Binder edits against an ECF sigma-24 subunit

The target is the RNA polymerase sigma-24 subunit, ECF subfamily, from Alphaproteobacteria, or possibly one domain of it.

Target sequence: MSLVEEQLGGLMRKSLAGDAGAYRVLLGELGVLLHRYFARRLGRDSADVEDLVQDTLMAVHAKRATYDVDQPFTVWIHAIARYKLIDHARYRRIRVTVPLEEDEAVFASDEVEAAMARRDLDAMLDTLPAQPRTLIREVKIEGRSIAETAEKTGLSEAAVKVGVHRGLKALAARFGGAKHP

Starting minibinder sequence: EIDEGLSFDENYAIYRRRPGSENAALLMMVVNIISLGLSDEVAEISDTAASPAEERAMLRAAYERYLARRR

Predicted starting complex, target first:
Amino acid sequence: MSLVEEQLGGLMRKSLAGDAGAYRVLLGELGVLLHRYFARRLGRDSADVEDLVQDTLMAVHAKRATYDVDQPFTVWIHAIARYKLIDHARYRRIRVTVPLEEDEAVFASDEVEAAMARRDLDAMLDTLPAQPRTLIREVKIEGRSIAETAEKTGLSEAAVKVGVHRGLKALAARFGGAKHP
Amino acid sequence: EIDEGLSFDENYAIYRRRPGSENAALLMMVVNIISLGLSDEVAEISDTAASPAEERAMLRAAYERYLARRR
Repeated sequence: MSLVEEQLGGLMRKSLAGDAGAYRVLLGELGVLLHRYFARRLGRDSADVEDLVQDTLMAVHAKRATYDVDQPFTVWIHAIARYKLIDHARYRRIRVTVPLEEDEAVFASDEVEAAMARRDLDAMLDTLPAQPRTLIREVKIEGRSIAETAEKTGLSEAAVKVGVHRGLKALAARFGGAKHP
Repeated sequence: EIDEGLSFDENYAIYRRRPGSENAALLMMVVNIISLGLSDEVAEISDTAASPAEERAMLRAAYERYLARRR
């Protein structure tokens, strides 16, 4: 079972049991994944991508009570998204750029890896030792001052600044880079 | 990973995928800009900026200066 299936399927089961908060989180995550799915197939700058994301989320909402919990949620979502893409392509008389057989592989493997890397900043921070991870989270994510962070952690203000900077450099060495056109 | 064919704002938008992700997106820009060799500039910006919005503006200026030197 993929990490995406575990996460999204879990949110869906909670939402069907009445957890409105889980449902809101689920729809947000689906929006990100669906945007990438359609953008890869229609082009990043296509005006139709946002419309397709919205249409697909509406279809998911309308059909949610009919979801079979014994079926993988990602398979169910992919079927809806694929149907919307094909129907849209037929209506607009445009060509989908991903072959049918590779479409399932792309959704299951490539989009999962990309979404996990971009969606969950915590996984990136987890590659750091605990102290720089905590310092970056407090200062850069939570927005605490250097002084507040120093008091909370028991470190000097200078130590907090050094720890944040060293942690950022470590992340840059591991995850940073340039992409040339 | 930063795309040098794109502006700062275009790169930033790639990471700001949903409401409330501004700080996370800004962190990703910081990490990428450091990897371009601008770690001293980023450290100075971190010490100087009074807000996330000011930090973003200063990072934008640093990135644009970097692009100008490469062109």

All structures and binding effects here are computed predictions, not measurements.

Q: Is the binder edit R17Q likely to harm binding?

A: No, it is likely neutral. Binder R17, in helix 1, rests against target V32 near the like-charged R36. Q17 has no lasting contact, so lost packing may offset relief from repulsion. Binder P19 also picks up target A114. The starting design remains the parent sequence, meaning the best so far and the base for the next edit.

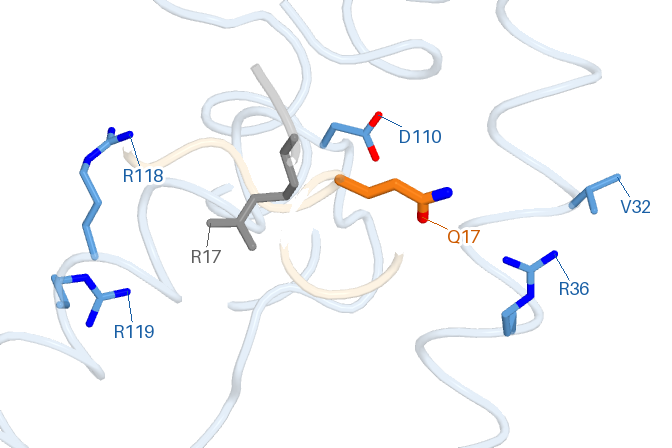
R17Q with target V32 and R36, showing the old side chain in gray, the new in orange and target residues in blue. Here and below, any dashes link polar atoms that lie close in one sampled model; only those that persist from model to model count as bonds in the text.

Q: True or false: M28W+E55D is predicted to weaken binding.

A: True, and both edits are dropped. In the parent sequence, M28 in helix 2 lies against target M124, and E55 in helix 4 forms a salt bridge with target K140. The design cannot be placed reliably on the target. Tryptophan may be too bulky or aspartate too short, but their effects cannot be separated.

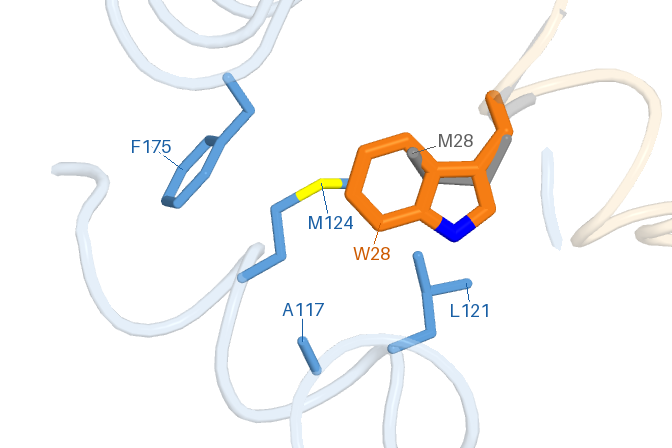
M28W, overlaid on the parent pose, with target L121, M124 and F175.

Q: Is L27F predicted to improve on the parent sequence?

A: No, it is a step backward and is not kept. Binder L27, in helix 2, nestles among target I136, K140 and I141. With F27, no dependable pose emerges. A rigid aromatic ring may fit this spot less well than leucine.

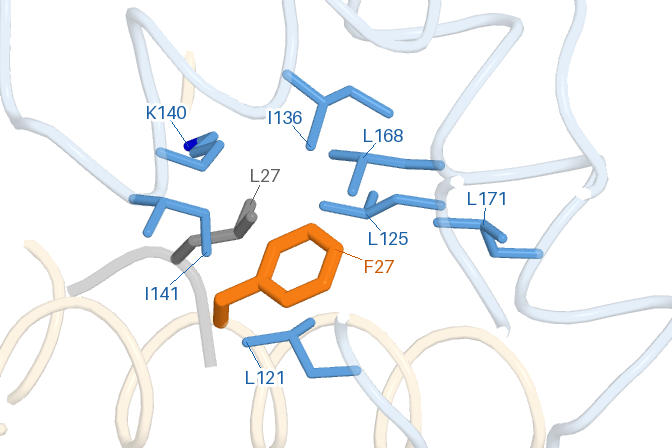
L27F with target I136, K140, I141 and their neighbors.

Q: Is E1W+E55L likely to harm binding?

A: Yes, it is likely harmful, so the parent sequence stays. Binder E1, in the opening loop, touches target G177, A178 and K179, while binder E55 pairs with target K140. Both acids become hydrophobic, but the resulting pose is uncertain, and neither edit can be blamed alone.

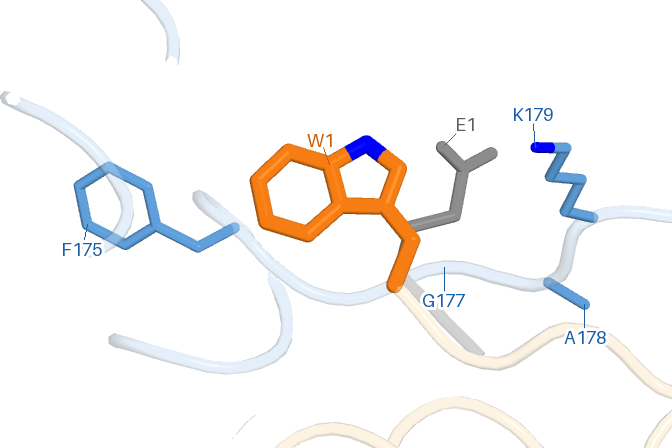
E1W, overlaid on the parent pose, with target G177, A178 and K179.

Q: True or false: A24G is expected to weaken binding.

A: False; predicted binding barely shifts, and alanine stays. Binder A24, in helix 2, only grazes target L121 and I141, so its methyl group may contribute little. That reading is tentative because the glycine design has no reliable pose.

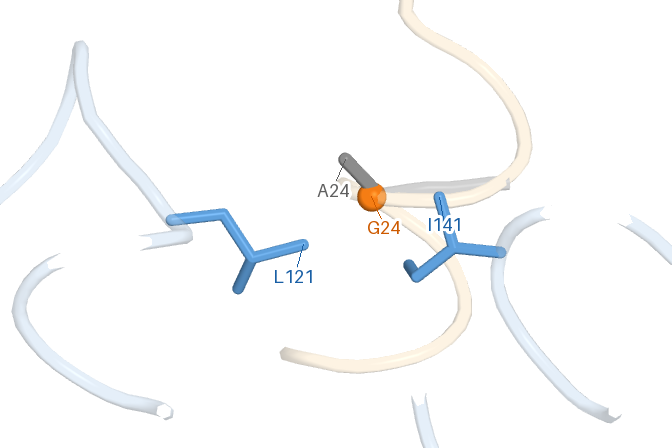
A24G, overlaid on the parent pose, with target L121 and I141.

Q: Is V30D predicted to improve on the parent sequence?

A: Yes, it is a large improvement and is carried forward. Binder V30, in helix 2, leans on target L168. D30 keeps that contact and adds a salt bridge to target K140, while binder D47 gains a hydrogen bond to target H165. Aspartate probably suits the site because it is close to valine in size and complements the lysine's positive charge.

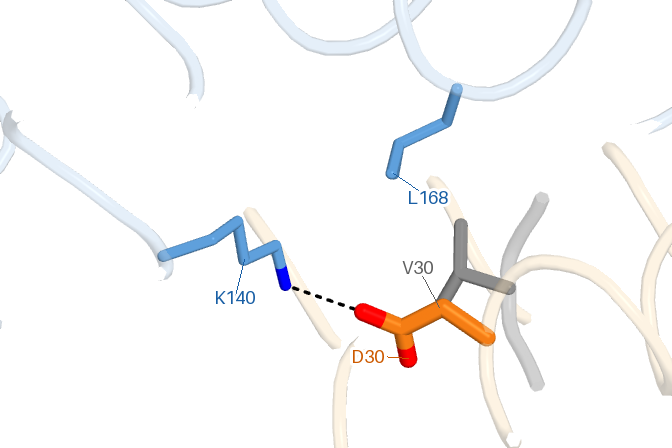
V30D with target K140 and L168.

Q: Is R17E+S35Q likely to harm binding?

A: Yes, it is likely harmful, and neither edit stays. Binder position 17 trades a faint contact with target E113 for one with R82. In helix 2, binder S35 touches target G176 and hydrogen-bonds to the G177 backbone. The longer Q35 still touches G176 but meets target A172 and bonds to its backbone instead. The binder also shifts, and the contacts do not single out a cause.

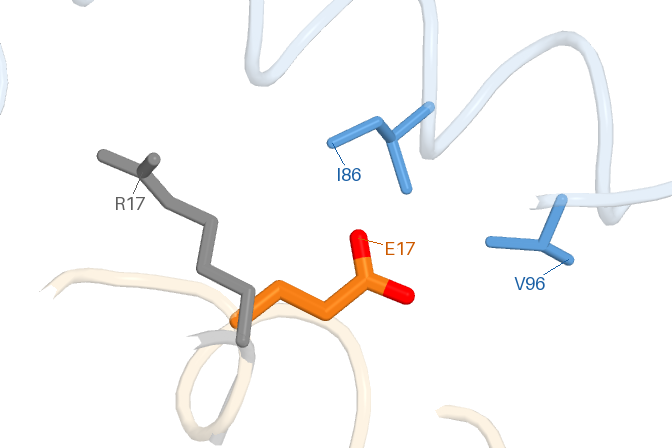
R17E with target I86 and V96, the parent binder overlaid on the new pose.

Q: True or false: L27W+V31F is predicted to weaken binding.

A: True, predicted binding is far weaker, and the pair is discarded. Binder L27 fits against target I136 and K140, and binder V31, one helical turn along, against target L171 and A172. The design has no trustworthy pose. Two large rings may overcrowd this face of helix 2, consistent with L27F, though each edit's share is unknown.

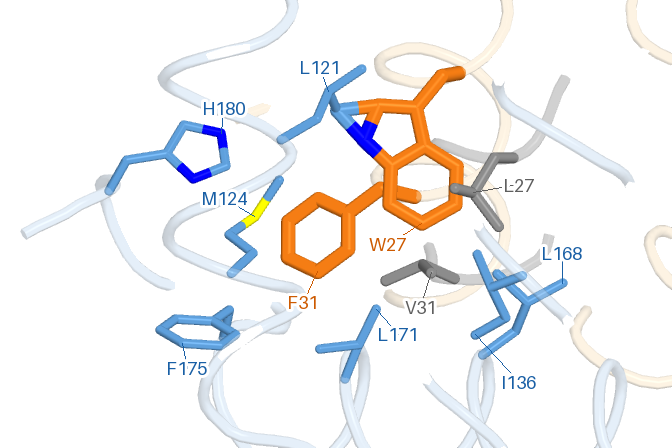
L27W+V31F with target I136, L168, L171 and their neighbors.

Q: Would you expect A43L to improve on the parent sequence?

A: Yes, it is a predicted improvement and is kept. Binder A43, in helix 3, touches target H165 and makes a backbone hydrogen bond to it. L43 gives up that bond but reaches both H165 and L168. The pose adjusts, and binder D47 also settles against target H165. The wider nonpolar contact plausibly outweighs the lost bond.

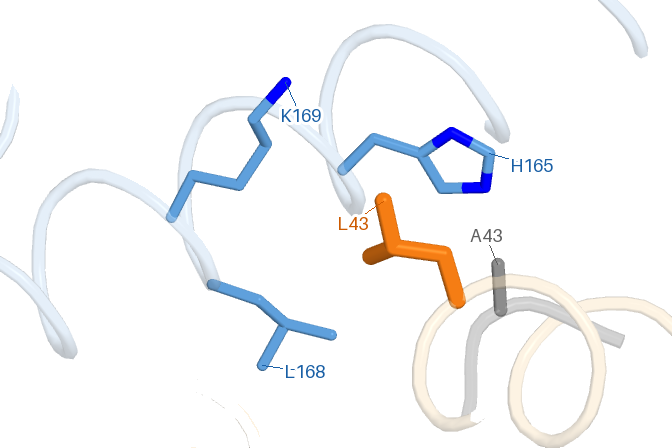
A43L with target H165, L168 and K169.

Q: Is E1P+S35A likely to harm binding?

A: No, it is likely beneficial, and both edits join the parent sequence. Binder E1 rests on target K179, whereas P1 only brushes target G177. Binder A35 retains serine's contact with target G176 but loses the hydrogen bond that S35 makes here to the target A172 backbone. These contacts do not explain the gain, and neither edit is tested alone.

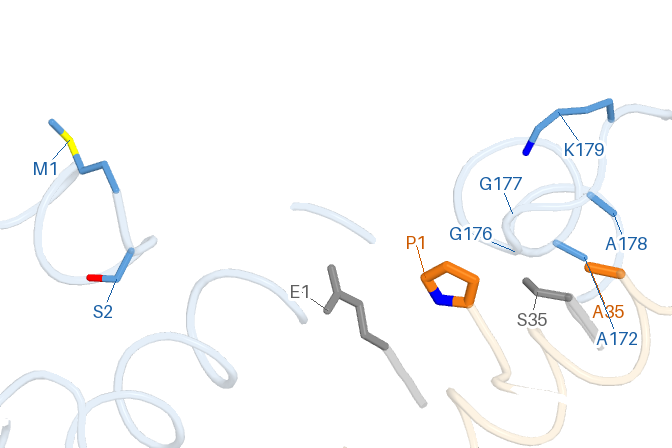
E1P+S35A with target A172, G176, G177 and K179.

Q: True or false: the reversal L43A is expected to weaken binding.

A: True, so leucine stays. Binder A43 recovers its backbone bond to target H165 but cannot reach target L168. Binder D30 regains packing with L168, while binder D47 and R18 lose theirs with target H165 and A114, respectively. This supports the inference that leucine's reach matters more than the bond.

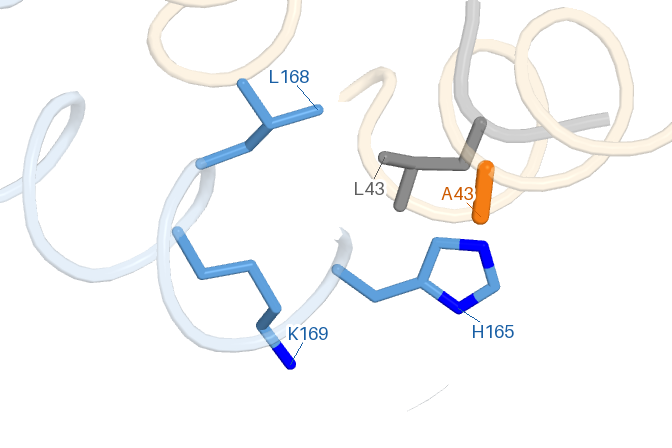
L43A with target H165, L168 and K169.

Q: Is E55K predicted to improve on the parent sequence?

A: No, it is roughly equal, and E55 is retained. The salt bridge from binder E55 to target K140 disappears, K55 finds no stable partner, and the pose moves. The bridge seems dispensable here, perhaps because binder D30 also pairs with that lysine.

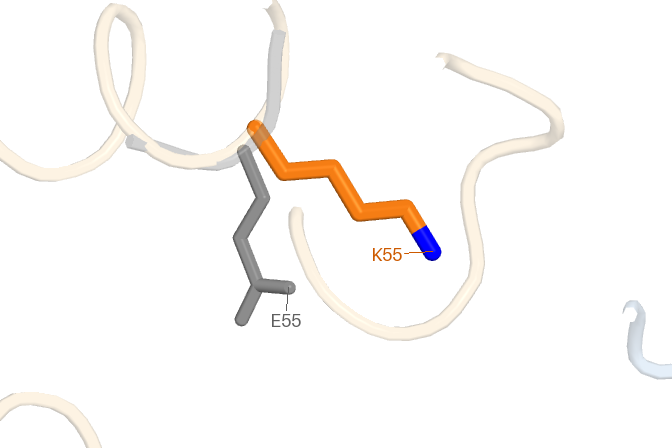
E55K, the parent binder overlaid on the new pose, with no target residue close enough to draw.

Q: Is S7T likely to harm binding?

A: No, it is likely neutral, and serine stays. Neither side chain at this binder loop position holds a contact with the target, which probably explains why an extra methyl group matters little.

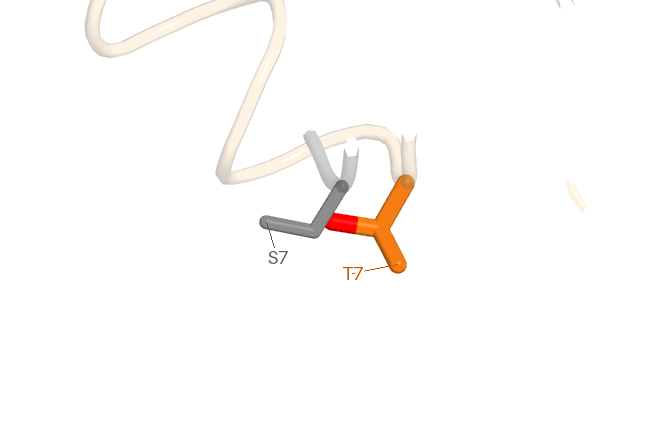
S7T, with no target residue near enough to show.

Q: True or false: V31T is predicted to weaken binding.

A: True, and valine is kept. Both binder side chains sit against target L171 and A172. Threonine has nearly valine's shape but replaces a methyl with a hydroxyl, so the likely cost is burying a polar group against a nonpolar surface.

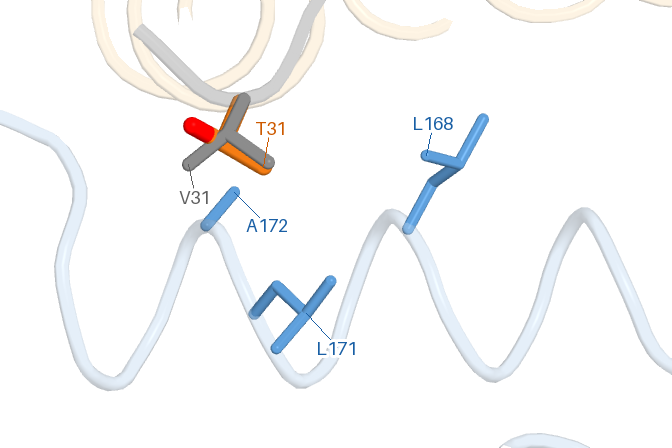
V31T with target L168, L171 and A172, the parent binder overlaid on the new pose.

Q: Would you expect P19Y+A24I to improve on the parent sequence?

A: Yes, it is a predicted improvement, and both edits carry forward. Binder P19, in helix 1, has no lasting contact, whereas Y19 lies against target A117, makes a backbone hydrogen bond with R118 and hydrogen-bonds to D120. Binder I24 presses against target L121 and I141, which alanine only skims. Binder P1, L27 and A35 gain contacts with target A178, I141 and A172, respectively, while binder R18 leaves target A114. Either edit, or both, could supply the gain.

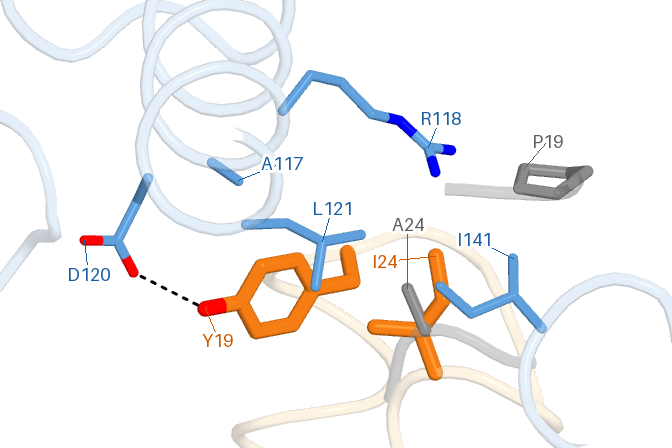
P19Y+A24I with target A117, R118, D120, L121 and I141.

Q: Is I24G likely to harm binding?

A: Yes, it is likely harmful, so isoleucine stays. Binder G24 scarcely reaches target L121 and I141. Binder M28 picks up L121, but the opening loop loses P1's contact with target A178 and I2's backbone bonds to target G177 and K179. Since A24G is about neutral, the loss of isoleucine's packing seems a better explanation than glycine's flexibility alone.

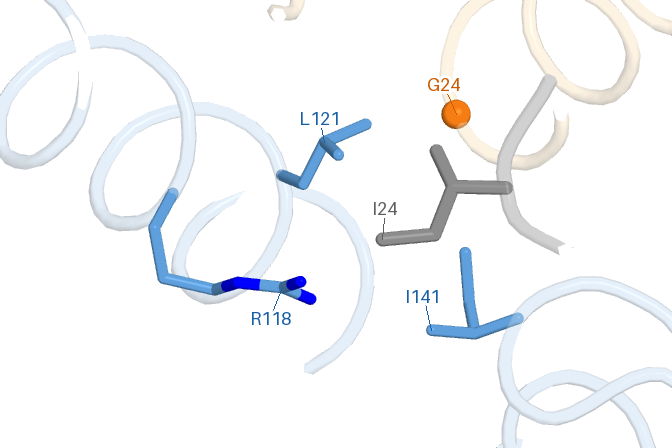
I24G with target R118, L121 and I141.

Q: True or false: E22P is expected to weaken binding.

A: False; predicted binding hardly changes, and the edit is not adopted. Neither residue at this spot in binder helix 2 engages the target steadily. Binder A35 and L36 lose contacts with target A172 and G177, respectively, at little apparent cost. Proline may be tolerated because it sits near the helix's start.

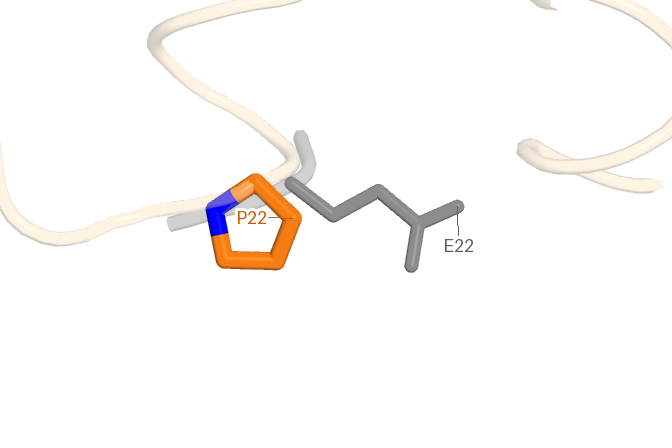
E22P, with no target residue within drawing range.

The best design overall carries E1P+P19Y+A24I+V30D+S35A+A43L. Its interface is confidently modelled, and it is predicted to bind far better than the starting design.

Final sequence: PIDEGLSFDENYAIYRRRYGSENIALLMMDVNIIALGLSDEVLEISDTAASPAEERAMLRAAYERYLARRR

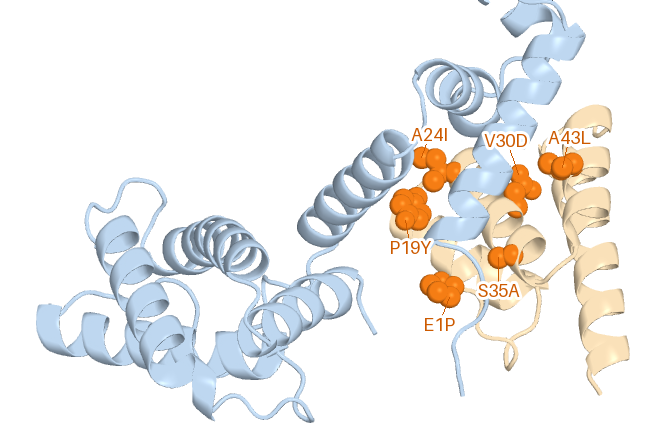
The final complex, with the target pale blue, the binder pale orange and side chains that differ from the start as orange spheres.

The predictions favor a binder whose helix 2 presents aliphatic side chains: I24 against target L121 and I141, L27 against target I136, K140 and I141, and V31 against target L171 and A172. Beside them, they strongly favor aspartate at binder position 30 to pair with target K140. In helix 3, leucine at 43 does better than alanine, probably by spanning target H165 and L168.

Binder Y19, P1 and A35 belong to favorable pairs, though their individual worth is unresolved. The best model also retains backbone bonds from binder I2 to target G177 and K179. Binder positions 7, 17, 22 and 55 tolerate the single edits tried. The predictions argue against aromatic bulk at 27, alone or together with 31, a polar group at 31, and trimming the side chains at 24 or 43.